The starting design was a 73-residue minibinder that laid its first helix across the helices of its target, a response regulatory domain-containing protein, and set its third helix against a neighbouring loop. None of the binders was made or assayed, and all structures and outcomes are computed predictions.

Target sequence: MRILVVDDDPLAGELVGAVLEDAGHDIVLAGNAMEALDALEAPDGKIPDLIISDMHMPVVSGIDLFRTLRDQNLDIPFLLLTGDDPAGLWAEEPRLTGCLMKDAALEDVLPQAVADLPNR

Starting design: SLNVENRSELRKFIILLRTIIKDAEKKDPEIAARLKKYFAQLEALAAQEEIDERALDRVADLAQNAIEEFHAQ

Folding the sequences together gives this model.
């Protein structure tokens, strides 16, 4: 899959990207919500199949980004990563494709969570 | 600055801010009103042929601070 990874911590974004690259995916990194929109505006026929975003980013949060995309009728599957209460966050925004804990187990969980998503 | 990068970033910020304002209207009408004022000022700046950089920086800072205040709730 082509996956857009959004995280303001460049080390965290690169780690998530490397894990998914090892699982056979093509990765695009964005450091914030504006860069994420930038990556979506210039499709050469290669729109991401999946967006994975950190929740806690300065100013524009992962949920803000998600809601912006849905307001623009962009229905790309969207996984949210958070270090705090994924179940509560998903209850607040049930339209998310999923919400995962950003902890030590993420490297083990993330490839399978992506593989379990509906394909075309 | 009048380079393409600054104008492109301003446009993206305005798009994201519009969505945040919708959410703020439901939860904190006072912050939403402040954000709407900043949104209108940012749109006016974006329409200028030569963007007033000092005004842009001031309004953008006010908007970002109000967004952070909204998220702290």
């Amino acid at each position: 899959m082509r996956i857009l990874v959004v995280d303001d911590d460049p080390l965290a974004g690169e780690l998530v990207g490397a894990v998914l690259e090892d699982a056979g995916h093509d990765i695009v990194l964005a450091g914030n919500a504006m860069e994420a929109l930038d990556a979506l505006e210039a499709p050469d026929g290669k729109i991401p199949d999946l967006i994975i975003s950190d929740m806690h980013m300065p100013v524009v949060s992962g949920i803000d980004l998600f809601r912006t995309l849905r307001d623009q009728n962009l229905d790309i599957p969207f996984l949210l990563l958070t270090g705090d209460d994924p179940a509560g966050l998903w209850a607040e925004e049930p339209r998310l494709t999923g919400c995962l804990m950003k902890d030590a187990a993420l490297e083990d969980v993330l490839p399978q969570a992506v593989a379990d998503l509906p394909n075309r | 600055s009048l380079n393409v990068e600054n104008r492109s970033e301003l446009r993206k910020f305005i798009i994201l801010l519009r969505t945040i304002i919708k959410d703020a209207e439901k939860k904190d009408p006072e912050i939403a009103a402040r954000l709407k004022k900043y949104f209108a000022q940012l749109e006016a700046l974006a329409a200028q042929e030569e963007i007033d950089e000092r005004a842009l920086d001031r309004v953008a800072d006010l908007a970002q601070n109000a967004i952070e205040e909204f998220h702290a709730q």

In the binder's first helix, Leu16 rested on a largely nonpolar patch formed by target Ala33, Met34, Leu37, Val60 and Thr68. To one side, Arg11 and Lys12 paired with the target's acidic residues; to the other, Thr19, Ile20, Lys22, Asp23 and Lys27 met a polar surface. The third helix gathered around target Val59. Below, residues belong to the binder unless assigned to the target, and the reference is the best design at that point.

## Round 1

After the substitution of Ile15 to Gln, the binder was predicted to bind more loosely. This first-helix residue had only grazed target Thr68 and Gln72. Glutamine added faint contacts with target Leu37 and Glu41 but no hydrogen bond, and Lys27 lost its salt bridge to target Glu92.

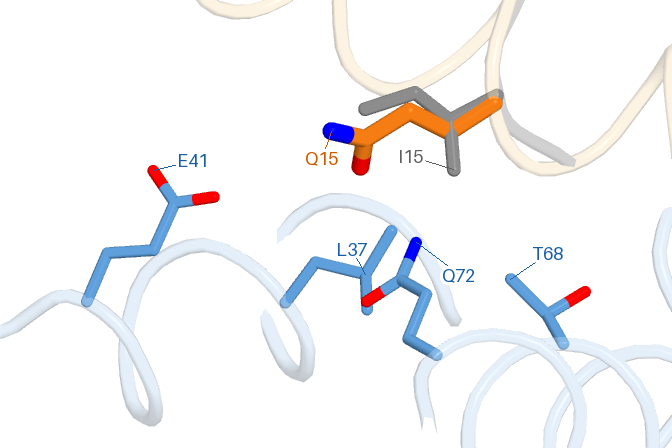
Ile15 to Gln, with the old side chain gray, the new one orange, and target Leu37, Glu41, Thr68 and Gln72 blue. In every panel, a dashed line is a polar contact in that particular model; only those that persist from model to model count as bonds in the text.

## Round 2

The computed effect of Leu16 to Thr on binding was strongly unfavorable. Threonine no longer reached target Ala33 or Leu37, and Thr19 lost its hydrogen bond to target Thr68. A short, partly polar side chain probably covered the hydrophobic patch poorly.

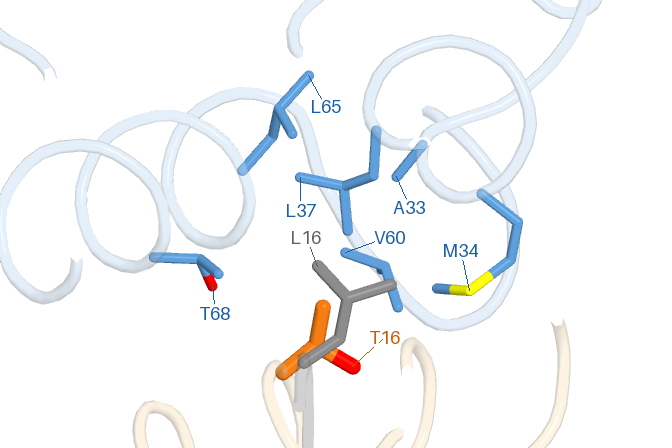
Leu16 to Thr among target Ala33, Met34, Leu37 and Val60.

## Round 3

Under Ile15 to Tyr, modelled affinity moved sharply downward. The ring settled against target Thr68, which isoleucine had merely brushed, so the contacts did not explain the decline.

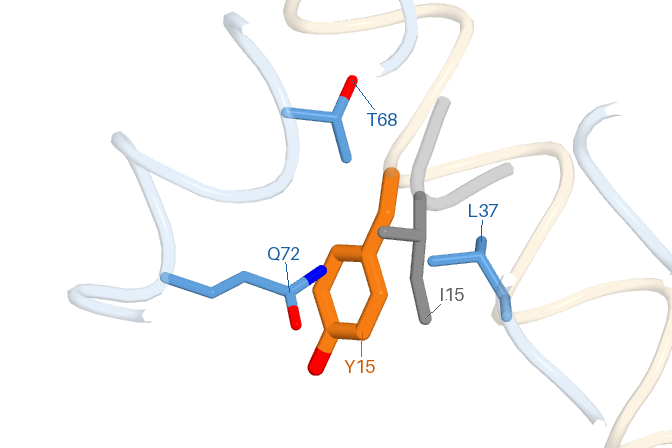
Ile15 to Tyr beside target Leu37, Thr68 and Gln72.

## Round 4

Carrying Glu9 to Asp, Leu16 to Tyr and Lys27 to Glu, the binder was expected to bind far worse than the reference. It could not be placed reliably on the target. Tyrosine may have crowded the nonpolar patch, and Glu27 may have repelled target Glu92, formerly a salt-bridge partner, but neither effect was isolated.

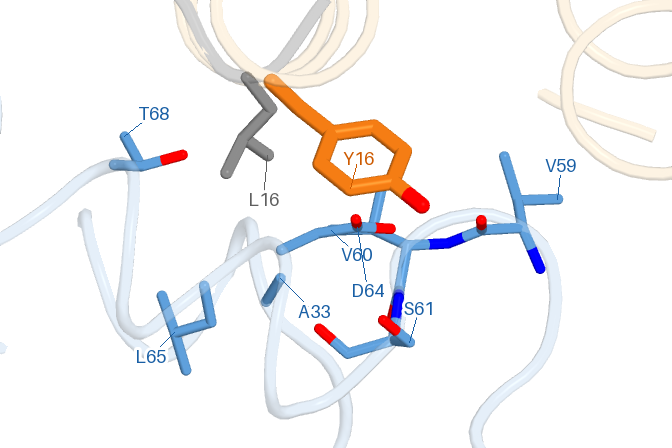
Leu16 to Tyr, overlaid on the earlier pose, near target Ala33, Val60 and Thr68.

## Round 5

Asp23 to Val gave a poorer predicted binder than the reference. Valine still lay against target Arg67 but could not form aspartate's salt bridge with it. That pairing apparently outweighed the cost of holding a negative charge near target Asp64.

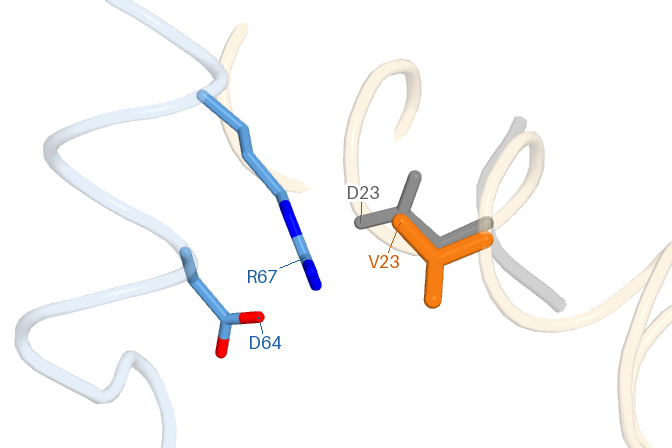
Asp23 to Val beside target Asp64 and Arg67.

## Round 6

As a result of Thr19 to Leu, much of the computed affinity was lost. Threonine had hydrogen-bonded to target Thr68 and Asp71, whereas the variant had no dependable binding mode. Leucine is larger and lacks a hydroxyl, which probably made it a poor fit for this polar site.

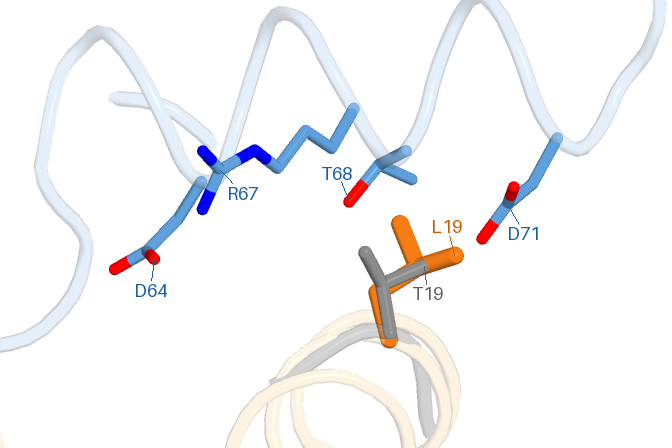
Thr19 to Leu, overlaid on the earlier pose, near target Arg67, Thr68 and Asp71.

## Round 7

After Glu68 to Asp, the binder was predicted to hold the target less tightly. From the third helix, glutamate had leaned on target Val59 and hydrogen-bonded to its backbone. Aspartate kept the charge but scarcely reached that residue, suggesting that length mattered.

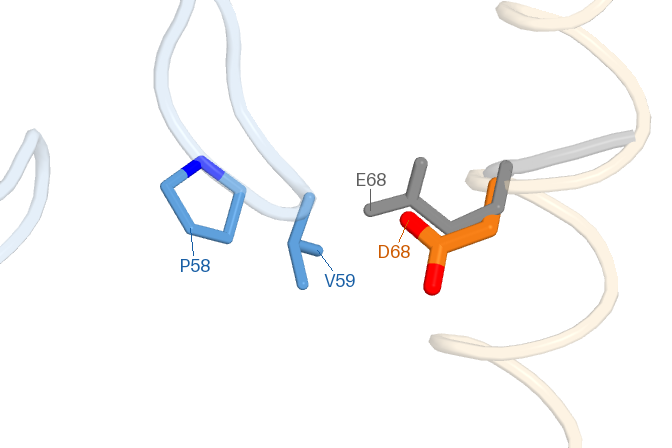
Glu68 to Asp beside target Pro58 and Val59.

## Round 8

For Phe13 to Pro, the modelled effect on binding was very unfavorable. Phenylalanine had skimmed target Met34 and Val59; proline sat against that methionine, while Glu68 lost its packing on the valine. Lacking a backbone amide hydrogen, proline may have distorted the first helix.

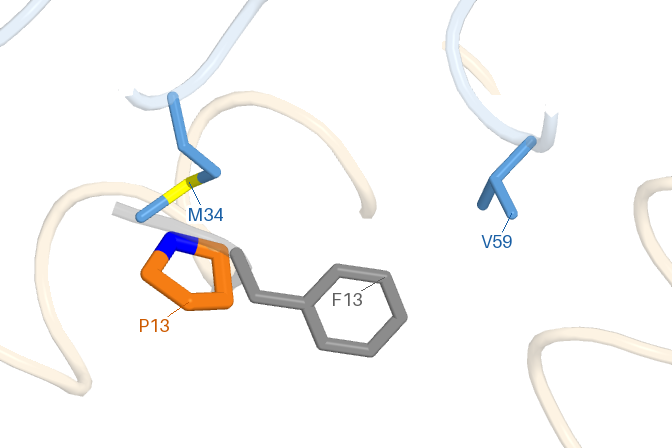
Phe13 to Pro beside target Met34 and Val59.

## Round 9

Under Thr19 to Ser, predicted affinity moved upward. Serine gave up contact with target Arg67, but hydrogen-bonded to target Asp71 and the backbone of target Thr68. Elsewhere, Leu2 came to rest on target Asn32, and Ile15 on target Gln72. The smaller hydroxyl side chain may have let the helix seat more easily, and this design became the reference.

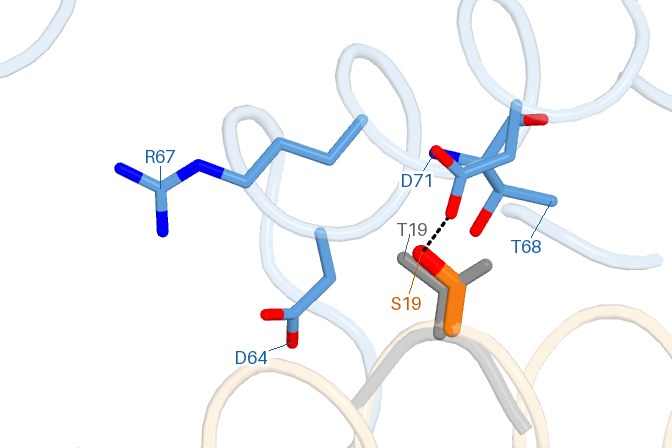
Thr19 to Ser among target Asp64, Arg67, Thr68 and Asp71.

## Round 10

With Leu2 to Lys, Glu9 to Leu and Ile67 to Asn, the binder was computed to bind much worse than the reference. In the N-terminal loop, Lys2 abandoned leucine's contacts with target Asn32, Met34 and Val59, while Leu9 met that methionine more lightly than glutamate had. Asn67 traded packing on target Val59 for hydrogen bonds to its backbone and to target Asp64. Lost nonpolar contact may have been responsible, although Phe13 and Leu16 gained some.

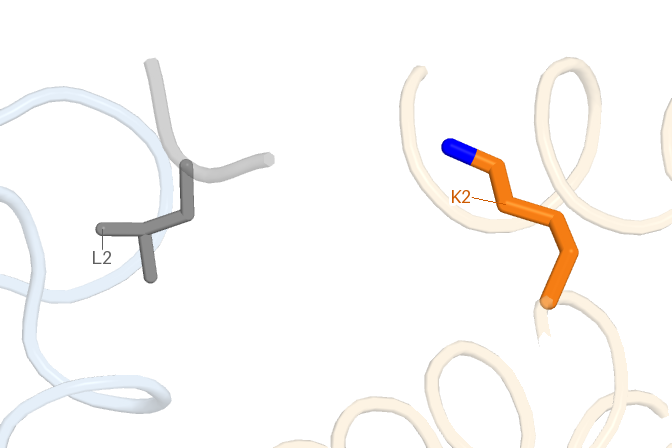
Leu2 to Lys, with the old binder overlaid on the new pose and no target residue near enough to draw.

## Round 11

Ile20 to Asn yielded what was expected to be a far poorer binder. Isoleucine had lain against target Asp64, and with asparagine no trustworthy complex emerged. Despite its charged neighbour, this position seemed to suit an aliphatic side chain.

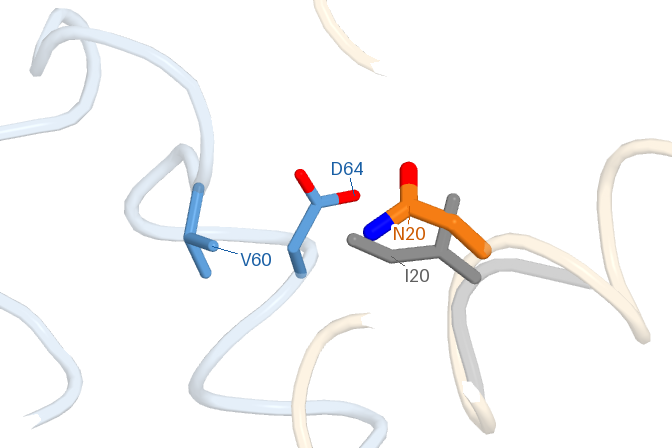
Ile20 to Asn, overlaid on the earlier pose, near target Val60 and Asp64.

## Round 12

Through Glu9 to Asp, Ile15 to Lys and Asp28 to His, the binder gained predicted affinity. Lys15 kept the contact with target Gln72 and added a salt bridge to target Glu41. Asp9 stayed on target Met34, and loop residue 28 made no lasting contact in either form. The new charge pair was a plausible contributor, but was not tried alone. All three substitutions joined Ser19 in the reference.

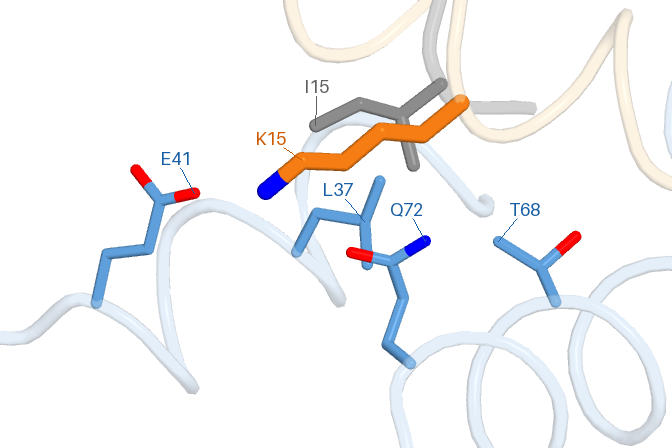
Ile15 to Lys among target Leu37, Glu41, Thr68 and Gln72.

## Round 13

After Asp9 to Glu, Lys15 to Ile and Ser19 to Thr, the binder was predicted to bind much as before. Position 15 lost its salt bridge, while Thr19 regained target Arg67 and Glu68 its hydrogen bond to the backbone of target Val59. These exchanges may have balanced. Since only His28 distinguished this variant from the start, the result cast doubt on crediting the earlier gains to any single contact. The reference was retained.

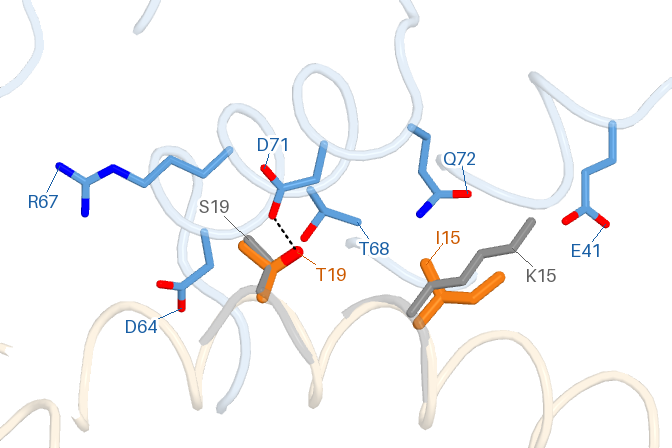
Ser19 to Thr and Lys15 to Ile near target Glu41, Arg67, Thr68, Asp71 and Gln72.

## Round 14

The computed effect of Asp9 to Glu, Lys12 to Arg and Leu35 to Met was essentially null. Arginine preserved lysine's contacts with target Met34, Leu37 and Asp38 and added a salt bridge to target Glu41, suggesting that either long cation could serve. Position 9 still touched target Met34, and position 35, in the second helix, stayed out of the interface. None was carried forward.

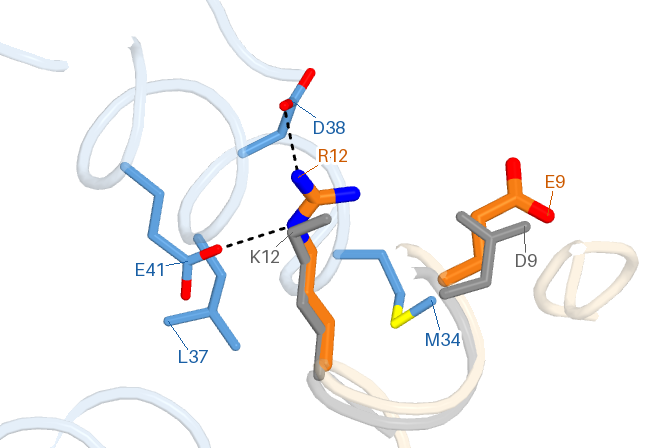
Lys12 to Arg and Asp9 to Glu near target Met34, Leu37, Asp38 and Glu41.

## Round 15

Under Leu16 to Ile, modelled affinity hardly moved, and leucine was kept. Isoleucine retained only target Leu37 and Val60 as partners. Set beside the threonine result, this suggested that a fully aliphatic side chain of this size mattered more than touching the whole patch.

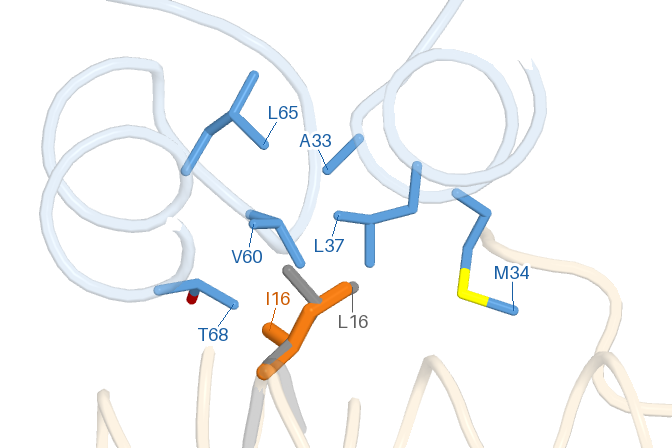
Leu16 to Ile among target Ala33, Met34, Leu37 and Val60.

## Round 16

Carrying Leu2 to Gln, Lys12 to Tyr and Lys22 to Asn, the binder was predicted to bind far worse than the reference. Its placement became uncertain. The substitutions removed a nonpolar loop side chain and the charges that had paired with target Asp38 and Asp71, and any of these losses could have contributed.

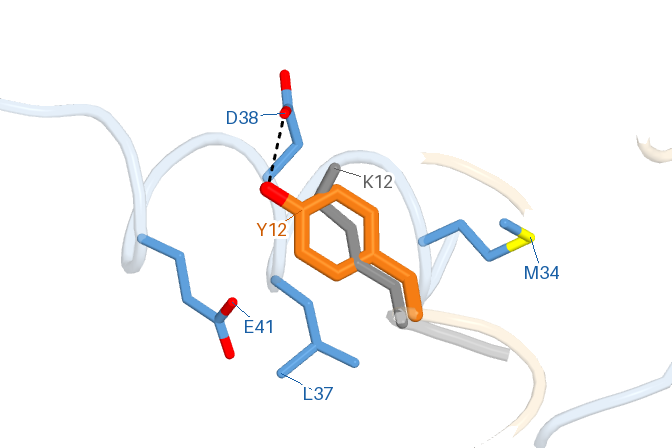
Lys12 to Tyr beside target Met34, Leu37, Asp38 and Glu41.

## Round 17

Ile20 to Tyr made for a much poorer binder in the predictions. No reliable arrangement of the complex was found. The ring was perhaps too bulky for the space isoleucine had occupied against target Asp64; with the asparagine result, this implied limits on both size and polarity.

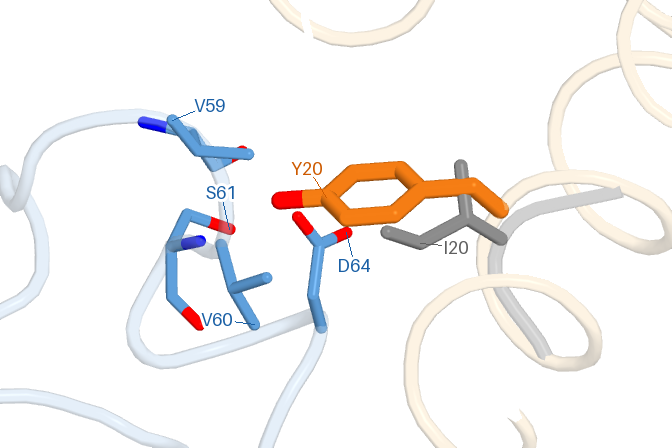
Ile20 to Tyr, overlaid on the earlier pose, near target Val59, Val60, Ser61 and Asp64.

## Round 18

As a result of Arg11 to Lys, Ala47 to Gln and Gln48 to Glu, computed affinity was neither appreciably gained nor lost. Lys11 did not maintain arginine's salt bridge to target Glu41, which may have been dispensable with Lys15 engaging the same residue. Positions 47 and 48, in the second helix and following loop, lay outside the interface throughout. The reference stood.

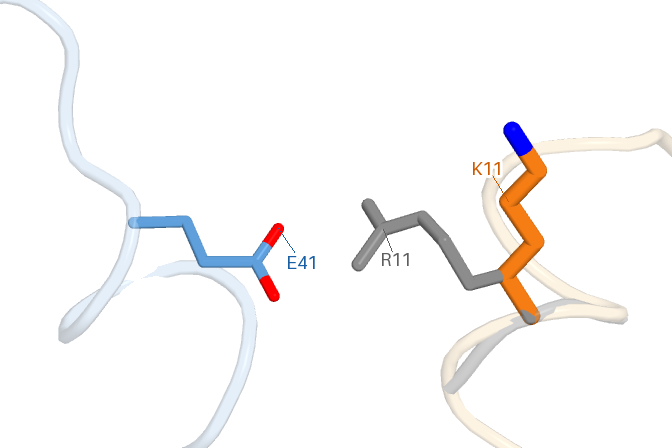
Arg11 to Lys beside target Glu41.

## Round 19

After Ser1 to Phe, Leu16 to Trp and Lys27 to Glu, the binder was expected to bind far more loosely. It could not be positioned with any certainty. Ser1 had only grazed target Val59, but the other substitutions echoed round 4, combining a large aromatic at the nonpolar patch with a reversed charge near target Glu92. Their effects again could not be separated.

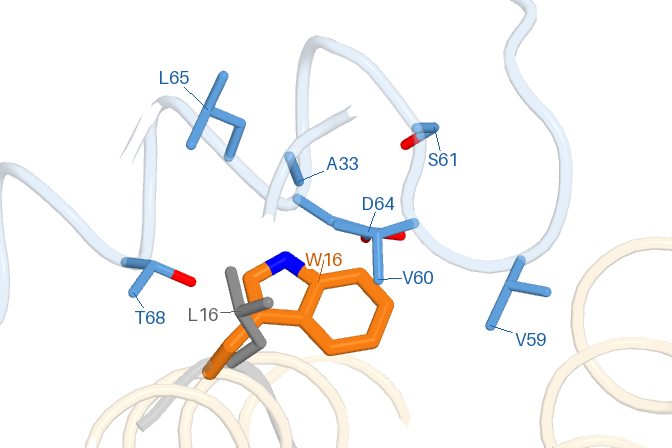
Leu16 to Trp, overlaid on the earlier pose, near target Ala33, Val60 and Thr68.

## The resulting design

The best design was that of round 12, which carried Glu9 to Asp, Ile15 to Lys, Thr19 to Ser and Asp28 to His. It was predicted to bind far better than the starting design, through a confidently modelled interface.

Final design: SLNVENRSDLRKFIKLLRSIIKDAEKKHPEIAARLKKYFAQLEALAAQEEIDERALDRVADLAQNAIEEFHAQ

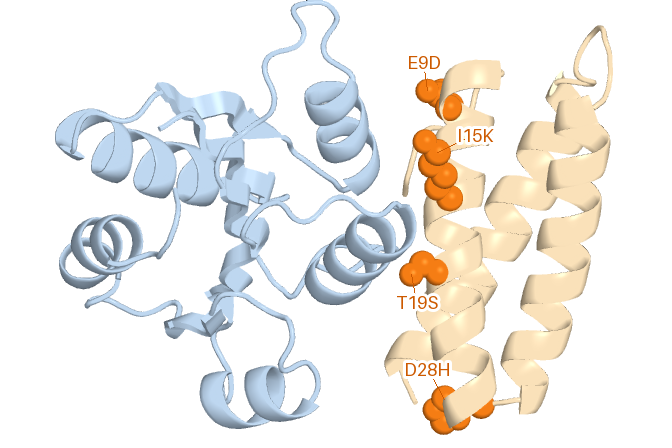
The final complex, with the target pale blue, the binder pale orange and the side chains changed from the start as orange spheres.

The predictions favored an interface carried by the first helix, with leucine or isoleucine at position 16 against target Leu37 and Val60, a small hydroxyl side chain at 19 for target Thr68 and Asp71, and isoleucine at 20. Around this centre they favored complementary charges: lysine or arginine at 12 for target Asp38, and aspartate at 23 for target Arg67. Lysines at 15, 22 and 27 paired with target Glu41, Asp71 and Glu92, although their individual worth was not established. Near target Val59, the preferred design kept the reach of Glu68 and the nonpolar Leu2 and Ile67, the last two having been altered only in combination.

The predictions argued against proline at 13, glutamine or tyrosine at 15, threonine at 16, leucine at 19, and asparagine or tyrosine at 20. Large aromatics at 16 were likewise disfavored, at least alongside an acidic residue at 27.